Q: The target is an archease domain-containing protein from Actinomycetes: MMTAADPTSGRDRAERGHRALPHTADLRIEAWAPTREGCLAEAVAATVEAFADPAGARPSREHLVELGGAGAEDRLVALLDEVVYRLDSAGEVPVATEVTWLPEGLRVRLAMADAASLAVTGAVPKAVTWHRLEFGGGPSGWRCAVTLDV

The starting binder is a nanobody: QVQLVESGGGSVQAGGSLRLSCAASGSTLSKYFMAWFRQAPGKGREGVAVIFTSGFYFDAVKGRFTISQDNAKNTLYLQMNSLKPEDTAMYYCAASNATSLDLGDLDPDDFDYWGQGTQVTVSS

Folding the sequences together gives this model.
């Protein structure tokens, strides 16, 4: 049974409805190195360089962080989430990174600069996504690709 | 929990070089912030260099000293070049349990483990 009066009676008036519009600012970064630890450090650099120029930056603080993760992709996400978290919570970004691979996760040294001291060159990342996440290695080296929500 | 033993000090003429070593046991150096301090006669301990991803040196020694770490040997180093009489001091290796370290001011009270020190004497 159809009540033609309510949802369809006013063809010249706005009908009720909703939809999502595709308005996602995504950025994809790629990083590579001979080692998995080096590749992770390059991914951090790529994340920062997506929106800021760190050239000549002097760090003012260093963090020693232990991160979990069962596999390589989990650890990559955890590391980049940490970068985004510190940008959001403290306004700081790593300008140098050292990664140690442990049986249970990562130990990471992040040398931090004040984000406000850097020239802005792009959209600030808001989140790390799992969309089309890649991280793998072989005899010729390691590579990752990460989609950031900006 | 980590034990630190410095070596490599001695007497040298101005312009000379020395390499200090800090051997660690009981734990691995990579778990800590590692630094060199020094104490000249009649003065307090002052930071010389701290090891982190790119090394950090205080102004008095910048360009002359290099800090490095060999994780396989569990050893921290200080290469000291172009030594001056004002570099004469007891040099200490130190480790911190902290998870964050501000690089503008290296406070001895932030460091939990210390070696016995090694004397460096620079004559003119």
């Amino acid at each position: 049974m159809m009540t033609a009066a309510d949802p369809t009676s006013g063809r010249d008036r706005a009908e009720r409805g909703h939809r999502a519009l595709p308005h996602t600012a995504d950025l994809r970064i790629e990083a590579w190195a001979p080692t998995r630890e080096g590749c992770l450090a390059e991914a951090v650099a790529a994340t920062v360089e997506a929106f800021a120029d760190p050239a000549g930056a002097r760090p003012s603080r260093e963090h020693l962080v232990e991160l979990g993760g069962a596999g390589a992709e989990d650890r990559l996400v955890a590391l980049l989430d940490e970068v985004v978290y510190r940008l959001d919570s403290a306004g700081e970004v790593p300008v140098a990174t050292e990664v140690t691979w442990l049986p249970e996760g990562l130990r990471v040294r992040l040398a931090m600069a004040d984000a406000a001291s850097l020239a802005v060159t792009g959209a600030v990342p808001k989140a790390v996504t799992w969309h089309r996440l890649e991280f793998g290695g072989g005899p010729s080296g390691w590579r990752c690709a990460v989609t950031l929500d900006v | 929990q980590v034990q630190l033993v410095e070596s490599g000090g001695g007497s040298v003429q101005a312009g000379g070089s020395l390499r200090l070593s800090c051997a660690a046991s009981g734990s691995t150096l990579s778990k800590y912030f590692m630094a060199w301090f020094r104490q000249a006669p009649g003065k307090g301990r002052e930071g010389v260099a701290v090891i982190f991803t790119s090394g950090f040196y205080f102004d008095a020694v910048k360009g002359r000293f290099t800090i490095s770490q060999d994780n396989a040997k569990n050893t921290l180093y200080l290469q000291m070049n172009s030594l001056k009489p004002e570099d004469t001091a007891m040099y200490y290796c130190a480790a911190s349990n902290a998870t964050s370290l501000d690089l503008g001011d290296l406070d001895p009270d932030d460091f939990d483990y210390w070696g016995q020190g090694t004397q460096v004497t620079v004559s003119s």

How does it sit on the target?

A: It lies against a site made mostly of strands. In CDR3, binder T99, L101 and L103 form backbone hydrogen bonds with target L64, E62 and S60, while binder S100 hydrogen-bonds to target H63 and binder D102 forms a salt bridge with target R61. In CDR1, binder S30 and Y32 make backbone hydrogen bonds to target R109, and binder F33 rests on target E62, H63 and L64. In CDR2, binder F52 and T53 cover target E62 and its neighbours.

Numbering is sequential along each chain, with no antibody scheme. All structures and changes in binding here come from computation, not experiment. Each variant is compared with the reference, the best design so far, and every replacement is in the binder.

Q: What does Y32Q+S100K do?

A: It comes out far behind in the prediction. Binder Y32 and S100 bond to target R109 and H63 in the reference, but the variant has no reliable placement, so its contacts cannot be read and neither replacement can be singled out.

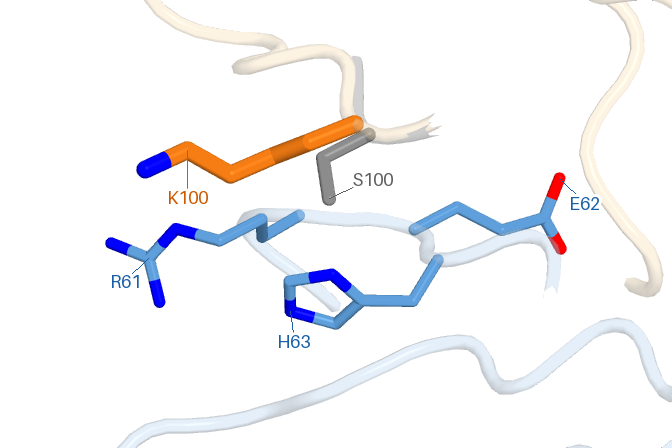
S100K near target R61, E62 and H63, with the old side chain gray, the new one orange and target residues blue. In every panel, a dashed line is a polar contact in that particular model; the text follows the consensus of the predictions, so the two can differ.

Q: What about T53G+Y57V?

A: The prediction puts it far behind. Binder position 53 keeps its backbone hydrogen bond to target E62, but glycine has no side chain to lie against target A96, E98 and R109. Binder V57 only grazes target R58, where tyrosine made no lasting contact. The lost packing is the likelier cause.

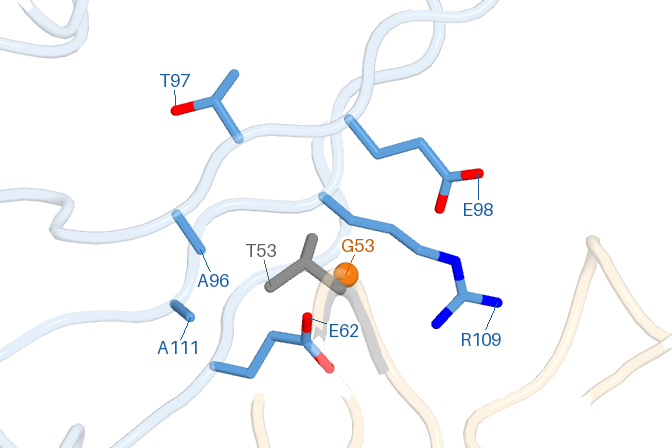
T53G beside target E62, A96, E98 and R109.

Q: How does T53G+D102N fare?

A: It falls far behind in the prediction, and the model cannot place it with confidence. The pair removes both threonine's packing side chain and the negative charge that faces target R61. Either loss could matter.

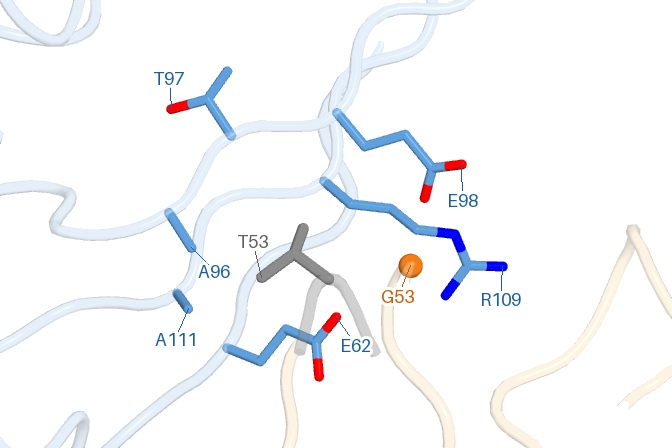
T53G with target E62, A96, T97 and R109.

Q: And L29I+T53G?

A: This also comes out far behind in the prediction, with no dependable binding position. Binder L29 only brushes target R109, and isoleucine is a conservative swap. Suspicion falls on the recurring T53G, though it always comes with a partner.

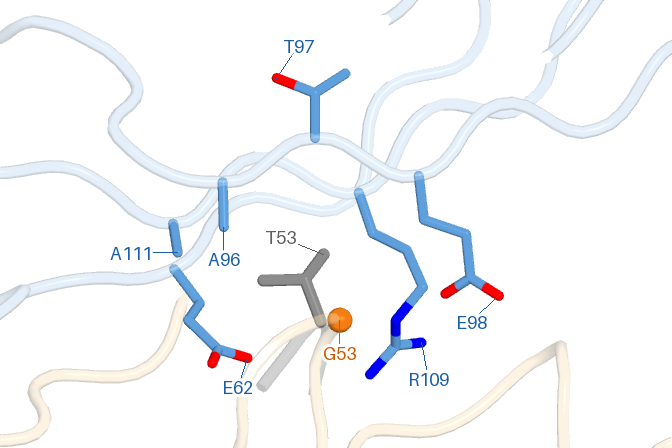
T53G among target A96, E98, R109 and A111.

Q: What happens with F52L+T53V?

A: It comes out ahead in the prediction and becomes the reference. In CDR2, binder L52 still leans on target E62 but gives up phenylalanine's contact with A111. Binder V53 keeps the backbone bond to target E62 and sits against A96, T97 and R109, trading E98 for T97. Valine has a methyl where threonine has a hydroxyl, which may suit target A96 and the hydrocarbon stem of R109. The two effects cannot be separated.

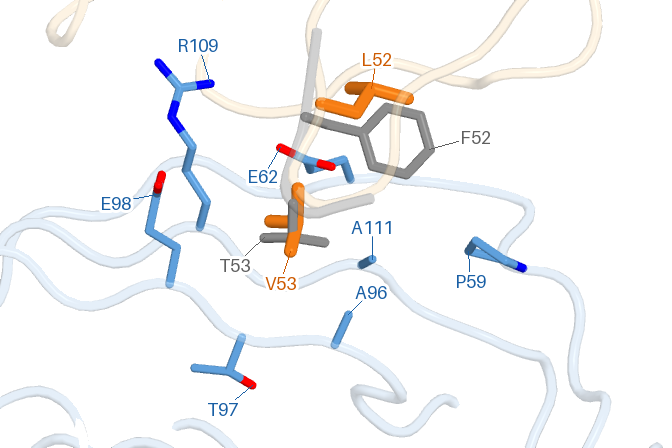
T53V and F52L with target E62, A96, T97, R109 and A111.

Q: What is the result of Y32E+G104Y?

A: In the prediction it lands behind. Binder E32 retains the backbone bond to target R109, and binder Y104 in CDR3 gains a contact with target S60 that glycine lacked. However, binder K31 now lies near target R107, both positively charged. That repulsion, or losing the ring at binder position 32, may outweigh the added contact.

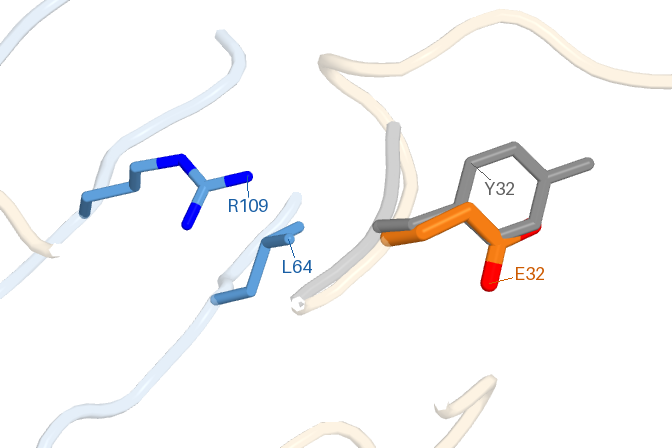
Y32E near target L64 and R109.

Q: How about S30R+T99F?

A: It comes out behind in the prediction. Binder R30 keeps serine's backbone bond to target R109 and adds a salt bridge with target E98 and a hydrogen bond to target T100. Binder F99 preserves the backbone pairing with target L64. These contacts do not explain the setback, and show that extra bonds need not improve predicted binding.

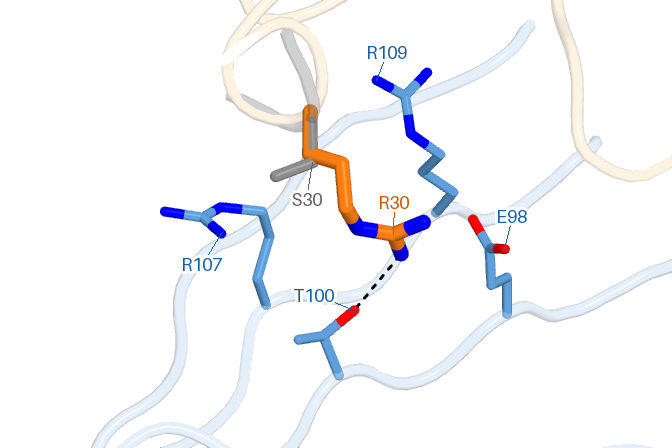
S30R with target E98, T100, R107 and R109.

Q: What does I51M+F58G give?

A: The prediction places it ahead, so both CDR2 replacements are carried into the reference. Binder position 51 only skims target R109 before and after, and position 58 has no lasting contact either way. The contacts offer no explanation, though an indirect effect on the loop's shape is possible.

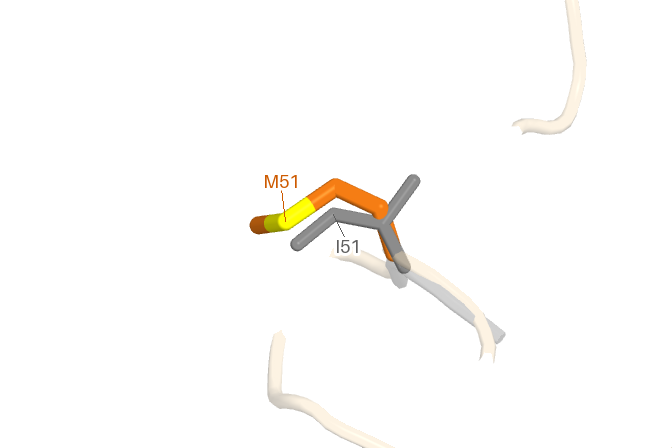
I51M, with no target residue close enough to be drawn.

Q: Where does V53G+D102N end up?

A: Far behind in the prediction, without a trustworthy placement. It removes the valine that lies against target A96 and R109, along with the charge paired with target R61. This echoes the result of putting the same two residues into the starting design.

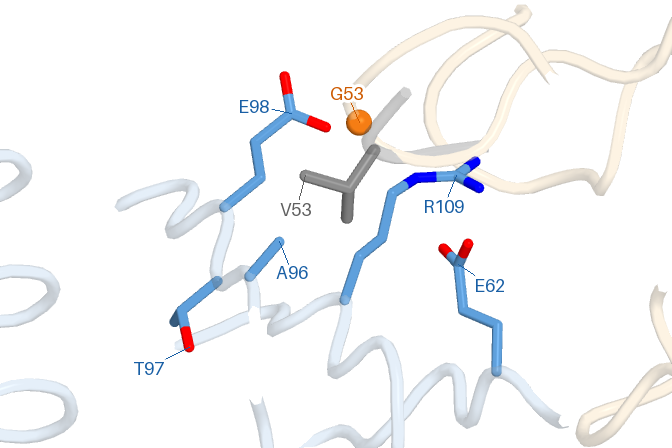
V53G beside target E62, A96, T97 and R109.

Q: And L52F+V53S?

A: That variant comes out behind in the prediction. Restoring binder F52 recovers the contact with target A111, but binder S53 only grazes target A96, losing valine's packing and its backbone bond to target E62. Serine is probably too small and polar here, although the change at position 52 may contribute.

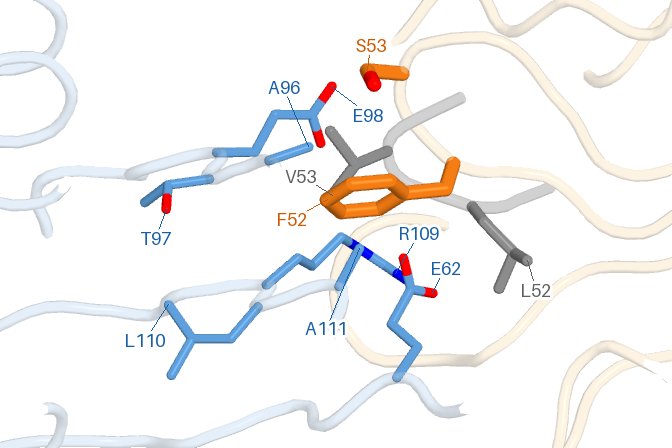
V53S and L52F with target E62, A96, R109 and A111.

Q: What follows from S100H+L101M?

A: It comes out about level in the prediction, and the reference stays. Binder H100 rests against target H63 in place of serine's hydrogen bond, while binder F33 loses touch with that residue. Binder M101 keeps the pairing with target E62, which relies on backbone atoms. The gains and losses may roughly cancel.

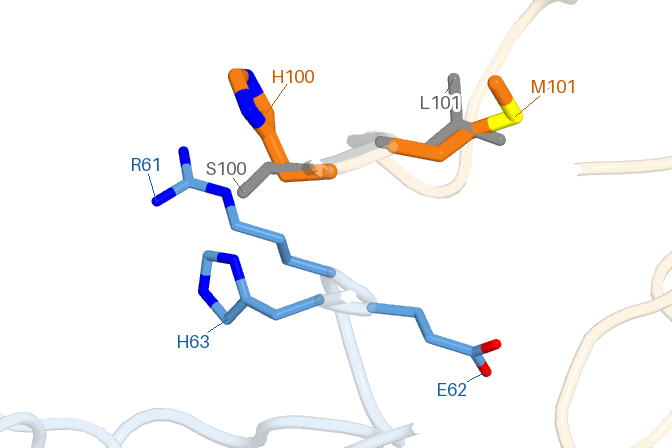
S100H and L101M alongside target R61, E62 and H63.

Q: What about S100K+D102N?

A: The prediction leaves it far behind, and the nanobody sits differently. The bonds to target H63 and R61 are gone. Instead, binder K100 forms a salt bridge with target E42 and touches A45, while binder N102 meets target A41. Adding a positive charge and removing a negative one plausibly makes CDR3 a poor match for the area around target R61.

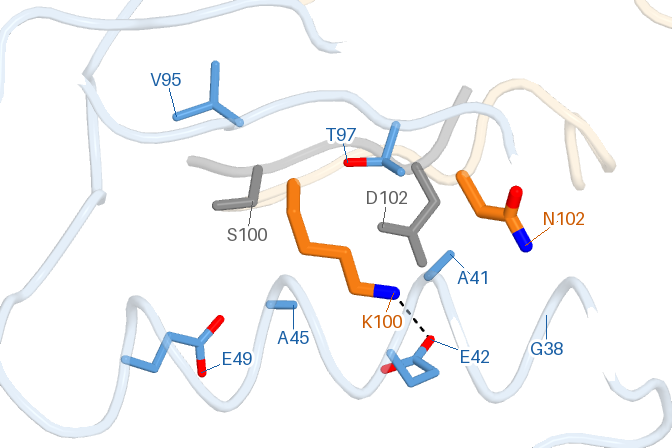
S100K and D102N near target A41, E42 and A45, with the old binder laid onto the new pose.

Q: How does S30W+Y32H compare?

A: It comes out behind in the prediction. Both positions keep their backbone bonds to target R109. In the current reference, binder S30 also hydrogen-bonds to target R107, and tryptophan exchanges that for packing against target T100 and R107. The exchange may be unfavorable, but histidine's part is unresolved.

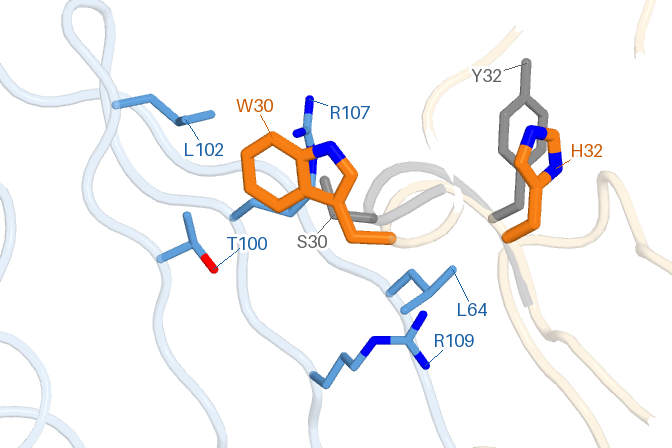
S30W and Y32H with target L64, T100, R107 and R109.

Q: What does S100P do?

A: It drops far behind in the prediction. The nanobody shifts to another position, where binder P100 merely brushes target V95 and A96, and serine's bond to target H63 is lost. Since a variant with histidine here holds level, that bond is probably not the whole story. Proline restricts the backbone and lacks an amide hydrogen, which likely disturbs the stretch of CDR3 that pairs with the target strand.

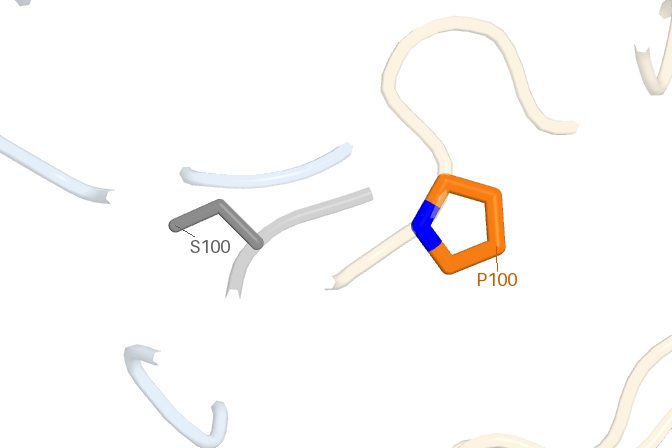
S100P, with the old binder laid onto the new pose and no target residue close enough to be drawn.

Q: And S30W by itself?

A: Alone, it comes out behind in the prediction. Binder W30 lies against target L102 and R107 and keeps the backbone bond to R109, but loses serine's hydrogen bond to R107. Tryptophan is enough to cause a setback, suggesting that a small polar side chain fits this spot better than a bulky one.

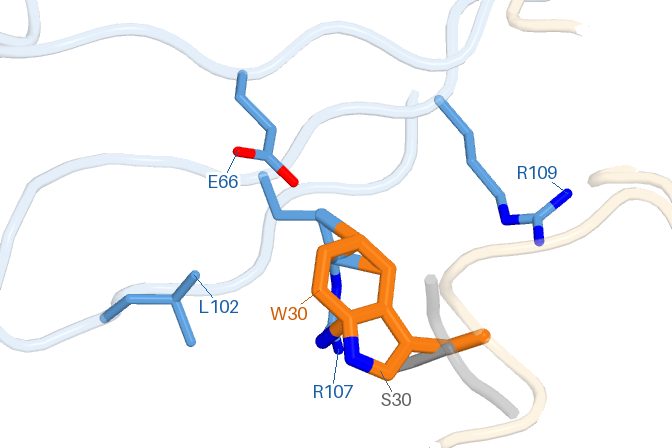
S30W near target L102, R107 and R109.

Q: What is the outcome of L29W+S30F?

A: The prediction has it behind. Binder F30 keeps only the backbone bond to target R109, losing the bond to R107, and binder W29 gives up leucine's faint contact with R109. Binder F33 also comes away from target H63. Two large rings may distort CDR1, consistent with the other bulky replacements at position 30.

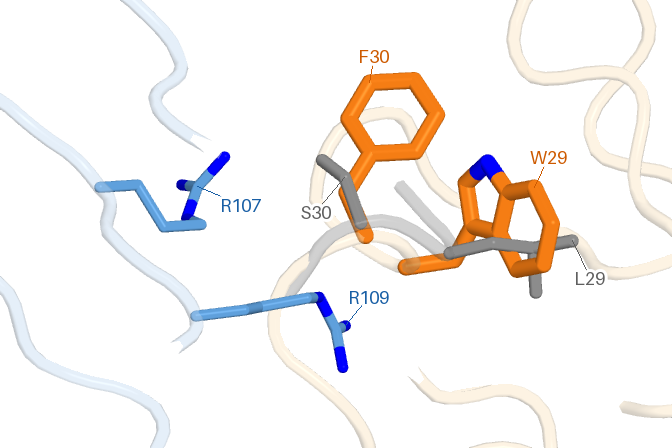
S30F and L29W beside target R107 and R109.

Q: How does D102A fare?

A: It comes out behind in the prediction. The salt bridge with target R61 disappears and the nanobody settles elsewhere, with binder A102 only skimming target A41, E42 and T97. As a lone replacement, this suggests that aspartate helps hold CDR3 in place. It also fits the variants carrying asparagine, which is similar in shape but uncharged.

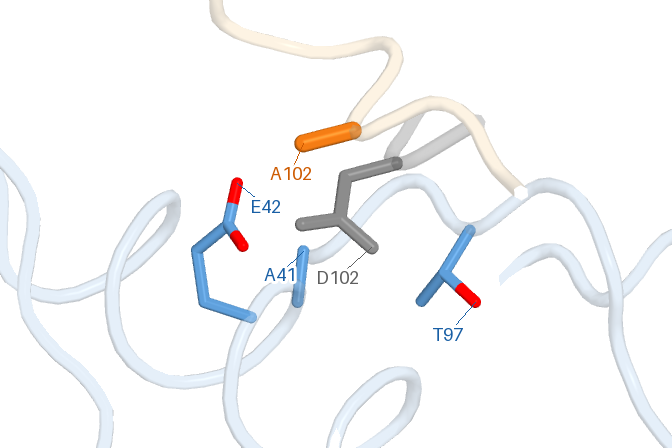
D102A near target A41, E42 and T97, with the old binder laid onto the new pose.

Q: What happens with V53I?

A: It comes out ahead in the prediction and becomes the reference. Binder V53 lies against target A96 and R109. Isoleucine keeps those contacts and the backbone bond to target E62, and extends its packing to target E62, T97, E98, L110 and A111. Its extra carbon appears to fill space that valine leaves open. Nothing else changes, so the gain belongs to this replacement.

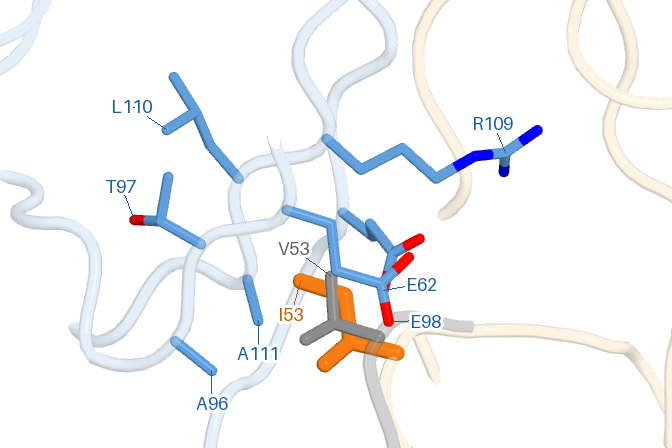
V53I among target E62, A96, T97, E98, R109, L110 and A111.

Q: Which design is best overall?

A: The one carrying I51M+F52L+T53I+F58G relative to the start. It comes out far ahead of the starting design in the prediction, and its interface is modelled with confidence.

Its sequence is: QVQLVESGGGSVQAGGSLRLSCAASGSTLSKYFMAWFRQAPGKGREGVAVMLISGFYGDAVKGRFTISQDNAKNTLYLQMNSLKPEDTAMYYCAASNATSLDLGDLDPDDFDYWGQGTQVTVSS

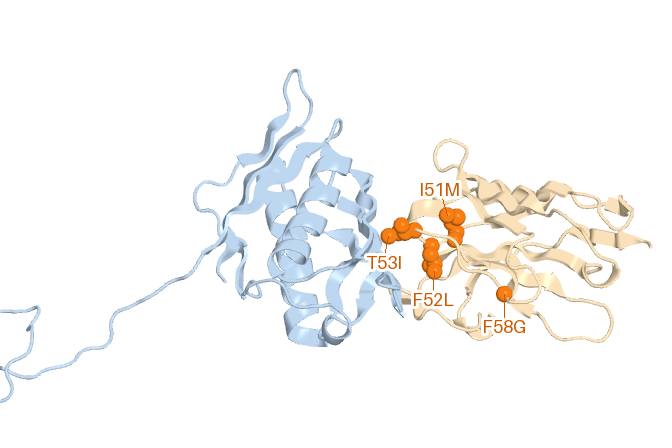
The whole final complex, with the target pale blue, the binder pale orange and the side chains that differ from the start as orange spheres.

Q: What does this target want from a binder?

A: The predictions favor a branched hydrophobic side chain at binder position 53, with isoleucine the best of those tried, filling the patch around target A96, R109 and A111. They also favor a CDR3 whose positions 99, 101 and 103 pair by backbone with target L64, E62 and S60, supported by a negative charge at binder position 102 facing target R61. Serine suits binder position 100, and histidine appears tolerated.

In CDR1, the favored arrangement is a small polar serine at position 30 bonding to target R107, with Y32 and F33 retained against target R109 and the E62 to L64 strand. Binder M51, L52 and G58 belong to the best design, but their separate contributions are unknown.

The predictions argue against bulk at binder position 30, proline at 100 and losing the charge at 102. From paired replacements, they also disfavor glycine or serine at 53 and lysine at 100. Added contacts appear most useful when they fill available space and leave the existing bonds intact.